Side-chain changes in a minibinder for a bacterial monooxygenase

The target was antibiotic biosynthesis monooxygenase from Gemmatimonadota.

Target sequence: MPRVLTAVRVTVGPAQETEWLATVHALAARLVSRGMHLWVFRARDEAGAFLEFTEGKDDAQHRRHGPADAEEAGLERRLLELAHYPTTSVPVWEEVPTPSPEARS

Starting binder: MKEEILAKADELFAPYEDLSPEIARHKREAREIVRRSGDPVAELLRFLKTGPIPYQAQKAVYRLISFVEEKEAEARR

Co-folded model of the target and the binder:
């Protein structure tokens, strides 16, 4: 089954960046215990711009991304207070598997 | 079953609904689909595709779909 992800562009002010990163990394650690991944990449050419990727092993797992309990909800609420998240829908992407050499053609 | 799904929708939107009136509106629309639809999974998926939806509301609707699927599977047993 293909992996599924969302990638969202987030902007964070310089005064909030340290706390935002700490908070997103705390949430990422909780997601790993559930078999999901959250990665954050910094824009090299734009201060305060990040890509936040949320990945599940399949569509069913990815659909469940979001706070699983009150602690995660608190972390997510803090992220939303510290940074600007998209106000429009974001695409959901699925992995295109690498073909094996035997299955080519 | 519908009462349980409606309560789940309230839970899933609770972290976000005070962030904007648009998110609260999407909560109301998702709840109406659950209340009135004979196939809420299909209609919620369609709801996600028919117009712009804030990212947080998008997340809540996907989780709601998963919950409905779980409840429908339980009912078939």
């Amino acid at each position: 089954m293909p992996r599924v992800l969302t990638a969202v562009r987030v902007t964070v002010g310089p005064a909030q960046e340290t706390e935002w990163l700490a908070t997103v990394h705390a949430l990422a650690a909780r997601l790993v215990s559930r078999g999901m991944h959250l990665w954050v990449f910094r824009a090299r050419d734009e201060a305060g711009a990040f890509l936040e990727f949320t990945e599940g092993k399949d569509d069913a797992q990815h659909r469940r991304h979001g706070p699983a309990d009150a602690e995660e909800a608190g972390l997510e609420r803090r992220l939303l207070e510290l940074a600007h998240y998209p106000t429009t829908s974001v695409p959901v992407w699925e992995e295109v598997p690498t073909p094996s050499p035997e299955a080519r053609s | 079953m519908k009462e349980e799904i409606l309560a789940k929708a309230d839970e899933l939107f609770a972290p976000y609904e005070d962030l904007s009136p648009e998110i609260a509106r999407h909560k109301r629309e998702a709840r109406e689909i659950v209340r009135r639809s004979g196939d809420p999974v299909a209609e919620l998926l369609r709801f996600l595709k028919t117009g712009p939806i804030p990212y947080q509301a998008q997340k809540a609707v996907y989780r709601l779909i998963s919950f409905v699927e779980e409840k429908e599977a339980e009912a078939r047993r």

All structures and effects described here came from computational prediction, and none was confirmed by experiment.

Computed binding went up with L12Y+P15V+L19I, which became the incumbent. In the binder's first helix, P15 had offered a backbone hydrogen bond to target R77, whereas V15 nestled against target P67 and A73. I19 leaned on target R77, which leucine had only grazed, and position 12 made no lasting contact either way. Closer nonpolar packing probably mattered, though no single change could be credited.

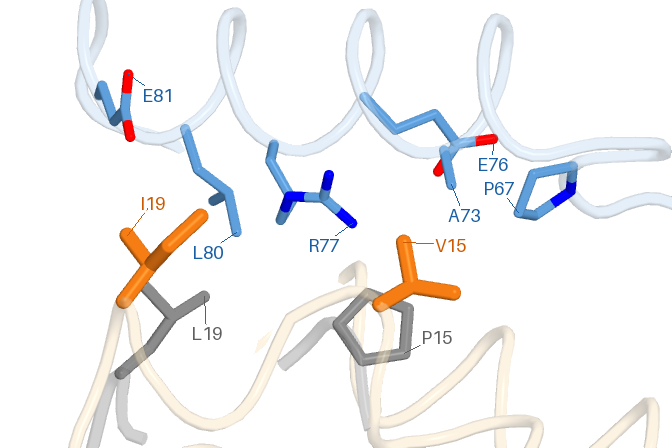
P15V and L19I near target P67, A73 and R77, with old side chains gray, new ones orange and target residues blue. In every panel, a dashed line is a polar contact in that particular model; a bond that most other predictions lack is treated as absent in the text.

Y55F+Q58N was expected to reduce affinity sharply. In the binder's fourth helix, Y55 had hydrogen-bonded to target T6 while lying against V8, Y85 and V90, and Q58 had reached the backbone of target V90. Phenylalanine lacks the hydroxyl and asparagine has less reach, so either bond may have been missed, but the mutant could not be placed reliably enough to tell.

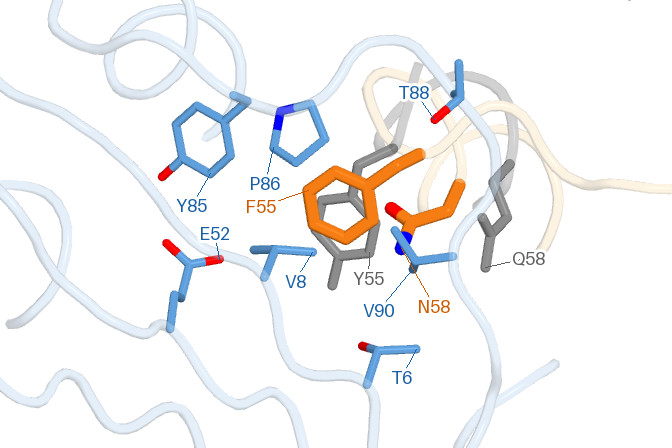
Y55F and Q58N with target T6, V8, Y85 and V90.

With P54S+E70D, the modelled interaction got stronger, and both changes were kept. Binder loop residue 54 went from skimming target P86 and T87 to resting on T87. In the fourth helix, E70 had lacked a steady partner, but the shorter D70 formed a salt bridge with target R64. These gains apparently outweighed the loss of packing between binder I53 and target S89.

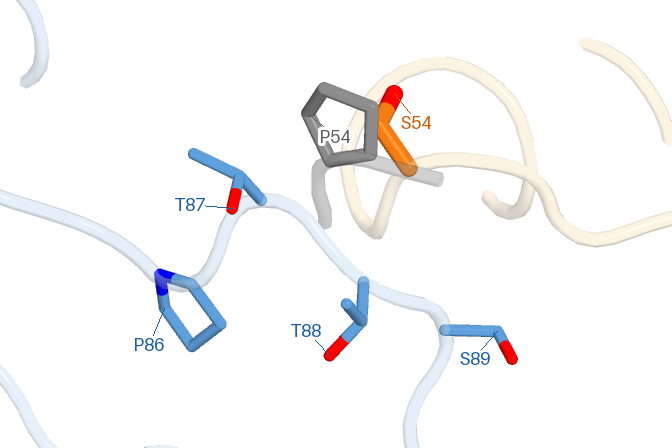
P54S beside target P86, T87, T88 and S89.

D18L+I53V+E69F was computed to be highly unfavorable. Binder D18 and E69 had formed salt bridges with target R77 and R63, respectively, and their nonpolar replacements made little or no contact. V53 kept the backbone hydrogen bond to target S89, so the missing charge pairs were the likelier cause.

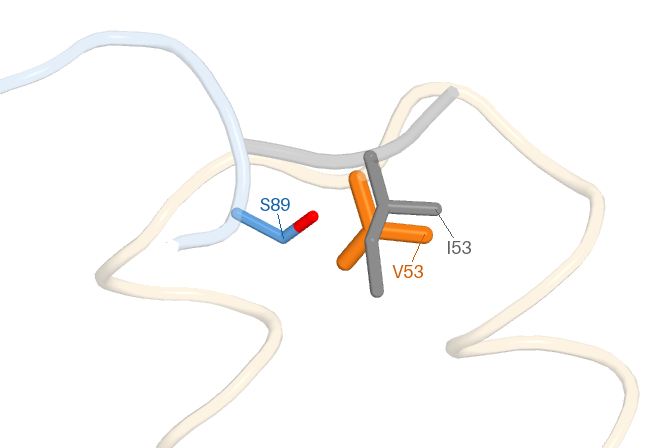
I53V next to target S89.

P52N+Q56F was expected to enhance affinity and took over as the incumbent. Binder Q56 had packed against target L80, while F56 spread across E76, L80 and Y85, a largely nonpolar patch that plausibly suited an aromatic ring. Loop residue N52 only brushed target T87 and T88, where proline had made no steady contact. Binder I19 also settled against target R77 and E81, and binder L48 gained a backbone hydrogen bond to target S89.

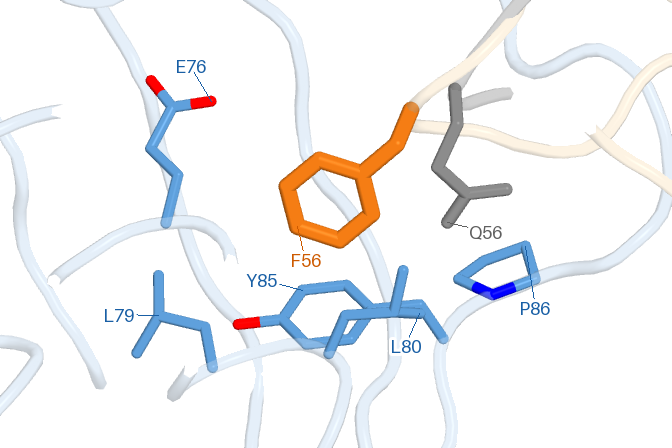
Q56F among target E76, L79, L80 and Y85.

Computed binding went down for I19W+I53N+S54T. Binder W19 covered target R77, L80 and E81 just as isoleucine had, N53 retained the backbone bond to target S89, and T54 touched target T87. The neighboring salt bridge from binder D18 to target R77 disappeared, however, perhaps disturbed by the bulky indole.

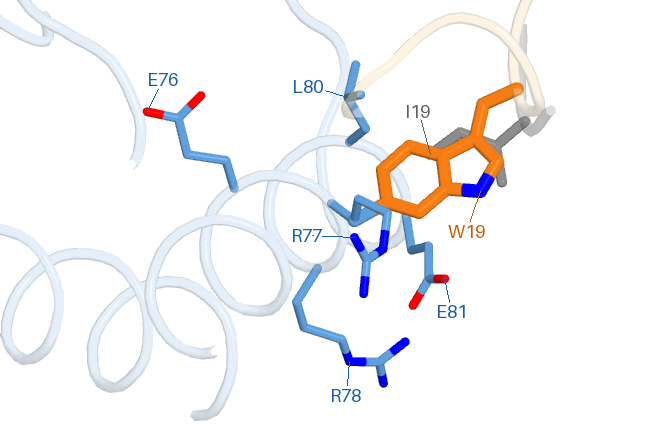
I19W alongside target R77, L80 and E81.

The modelled interaction got much weaker with I53L+Q58V+K59N. In the fourth helix, N59 hydrogen-bonded to target H65 but gave up lysine's salt bridge to target E76. V58 touched target P91 and, having no polar side chain, lost the bond to V90. The backbone partner of binder residue 53 also slid from target S89 to T88, suggesting that the long polar side chains had helped hold the binder in register.

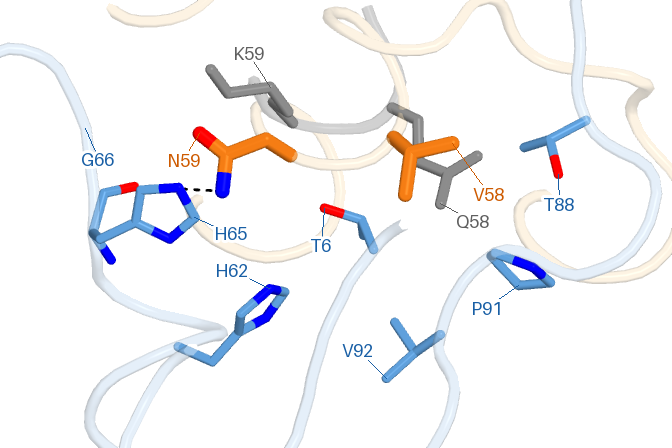
K59N and Q58V near target H65, G66, T88 and P91.

F56E+D70E was expected to hurt considerably. Binder E56 kept target L80 but lost E76 and Y85, and it brought a negative charge toward the acidic E76. Binder E70 again found no steady partner, forfeiting the bridge to target R64. Since both positions had been altered in earlier gains, the result fitted a preference for the ring and the shorter acid, without separating the two.

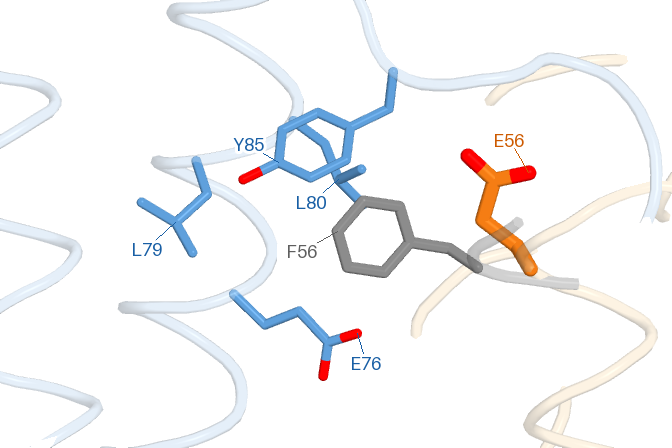
F56E facing target E76, L79, L80 and Y85.

S66A+K71L left computed binding essentially unchanged, and the incumbent stayed. In the fourth helix, A66 sat against target R64 as serine had, so the hydroxyl seemed dispensable. Neither lysine nor leucine at binder position 71 engaged the target steadily.

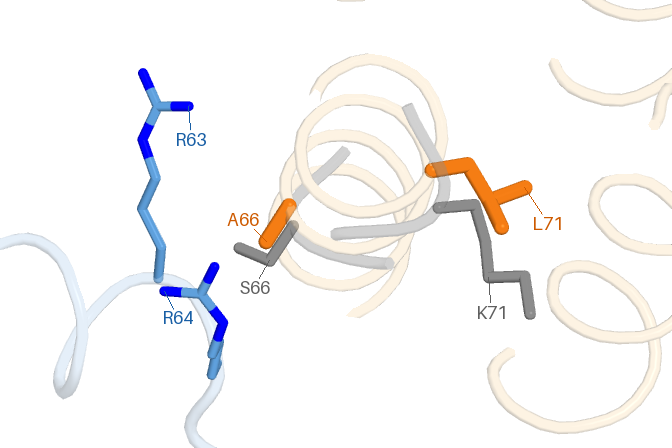
S66A and K71L with target R63 and R64.

For I53L+S66D, computed binding fell steeply. Binder L53 preserved the backbone pairing with target S89, and D66 even added a salt bridge to target R64. Nearby, though, binder R63 lost its backbone bond to target R63 and its packing on R64, and binder V15 came away from target P67. The new charge pair may have come at the cost of the surrounding fit.

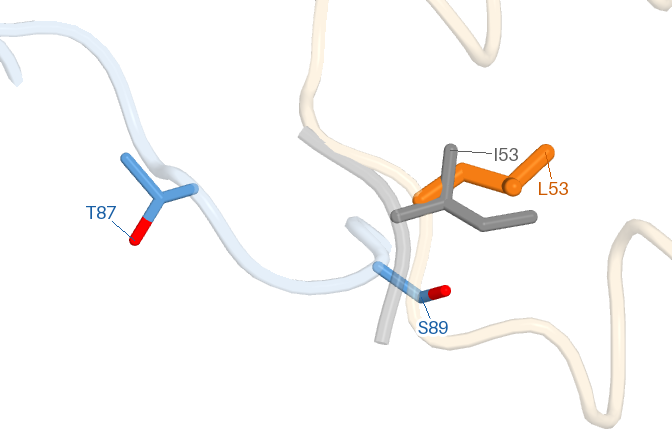
I53L near target T87 and S89.

Y62M+E69N was computed to be unfavorable. The ring of binder Y62 had lain against target R63 and V92, which methionine scarcely reached, and neutral N69 could not replace glutamate's salt bridge to target R63. Both changes loosened the hold on the same arginine, a likely reason for the decline.

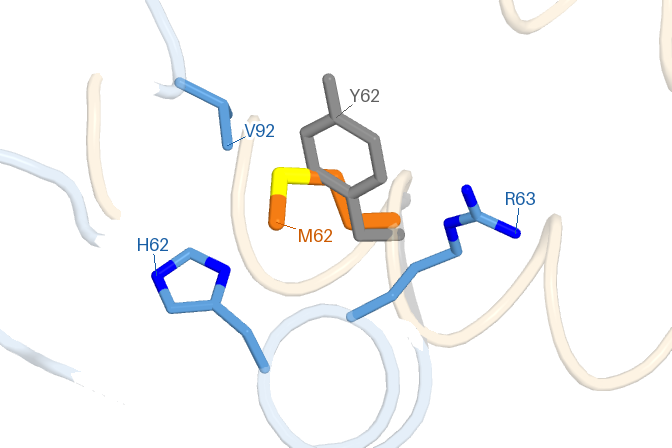
Y62M with target H62, R63 and V92.

Y16R+I65V was expected to reduce affinity greatly. Binder Y16 had hydrogen-bonded to target E76 and packed against L80, whereas R16 placed a positive charge close to target R77. The first helix shifted, and binder V15 lost its hold on target P67, A73 and R77. Binder residue 65 only grazed target R63 before and after, making repulsion and the lost tyrosine contacts the more plausible explanation.

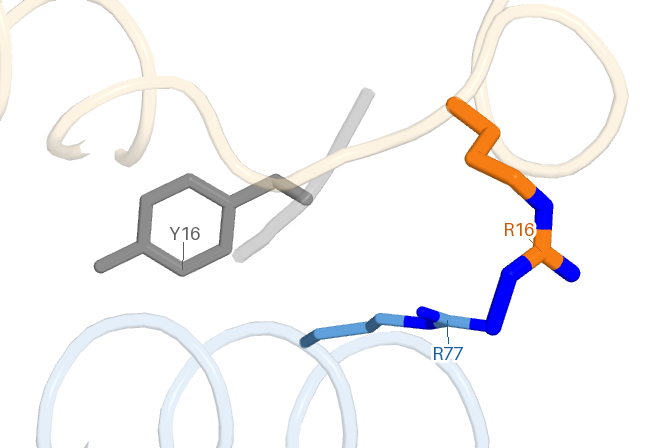
Y16R near target R77, with the old binder overlaid on the new pose.

A30V+I53L+S66A made no real difference to predicted affinity and was not adopted. Binder position 30, in the second helix, stayed out of steady contact, L53 maintained the backbone bond to target S89, and A66 still met target R64. This tolerance of leucine suggested that the earlier losses involving I53L owed more to the accompanying changes.

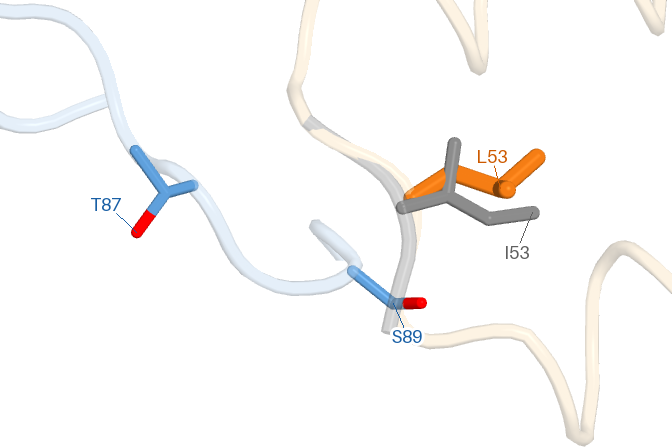
I53L with target T87 and S89.

The modelled interaction weakened markedly with I19W+S54E. This time binder W19 kept target L80 and E81 but let go of R77. Binder E54 touched target T87 more than serine had, yet the backbone bonds from binder L48 to target S89 and from binder Y55 to target P86 vanished. Larger side chains seemed to fit poorly at one or both sites.

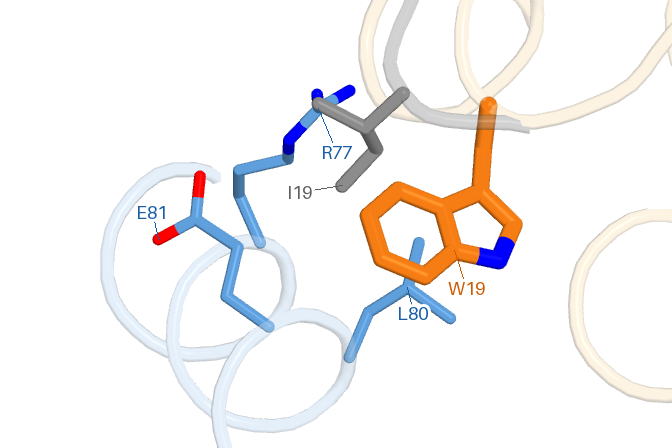
I19W by target R77, L80 and E81.

L48F+Y55M+F56I was computed to be strongly unfavorable. Binder M55 still packed against target V8, Y85 and V90 but, like phenylalanine, had no hydroxyl to offer T6. Binder I56 retained only target L80, and F48, in the third helix, lost the backbone bond to target S89. Nonpolar character alone did not appear to be enough at 55 and 56.

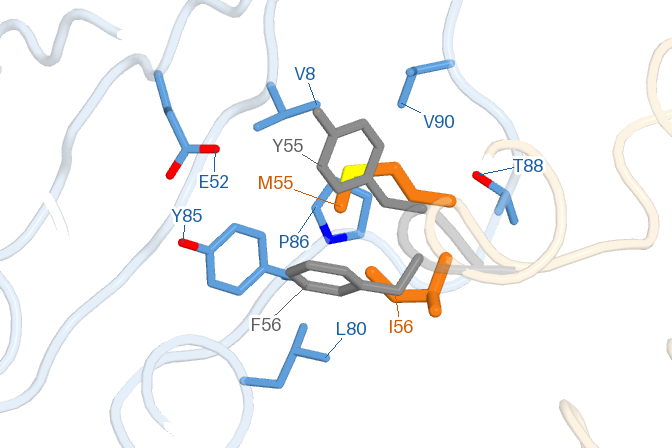
Y55M and F56I near target V8, L80, Y85 and V90.

Y16F+S66D was expected to hurt badly. Binder F16 packed against target E76, R77 and L80 but lacked tyrosine's hydrogen bond to E76. Binder D66 again bridged to target R64, and again binder V15 left target P67 while binder R63 lost its backbone bond. That repetition cast suspicion on the aspartate, leaving the cost of the missing hydroxyl uncertain.

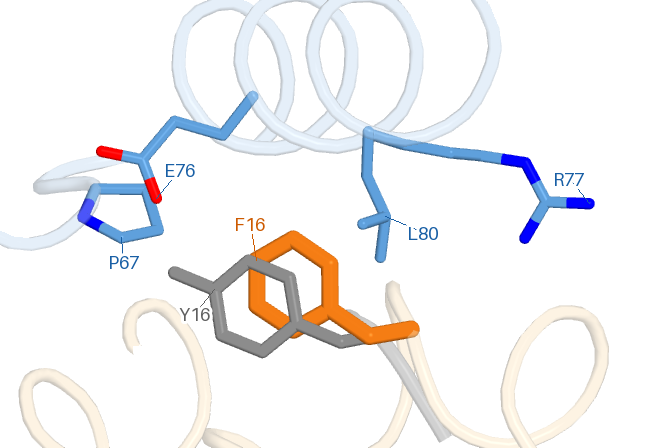
Y16F with target P67, E76, R77 and L80.

The best design overall carried L12Y+P15V+L19I+P52N+P54S+Q56F+E70D. Its predicted binding was far stronger than that of the starting binder, and its interface was modelled with confidence.

Final binder: MKEEILAKADEYFAVYEDISPEIARHKREAREIVRRSGDPVAELLRFLKTGNISYFAQKAVYRLISFVEDKEAEARR

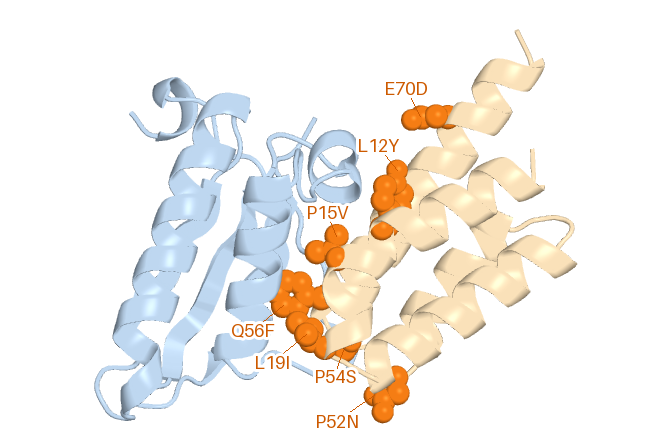
The final complex, with the target pale blue, the binder pale orange and side chains that differ from the start as orange spheres.

The predictions favored an aromatic core on the binder, with Y55 against target V8, Y85 and V90, F56 over L80 and Y85, Y62 against R63 and V92, and Y16 against L80. The hydroxyls of Y55 and Y16 found partners in target T6 and E76, and compact nonpolar residues suited binder positions 15 and 19. Around this core, the models preferred binder acids D18, E69 and D70 opposite target R77, R63 and R64, along with binder K59 reaching target E76 and binder Q58 reaching the backbone of target V90. Binder position 53 worked mainly through its backbone and accepted isoleucine or leucine, while small, neutral residues suited 54 and 66.

Because changes always came in groups, the warnings apply to combinations. Predicted binding suffered in mutants that removed the core rings, hydroxyls or salt bridges, or that placed arginine at binder position 16, tryptophan at 19, or an acid at 54, 56 or 66, even when that acid gained a salt bridge of its own.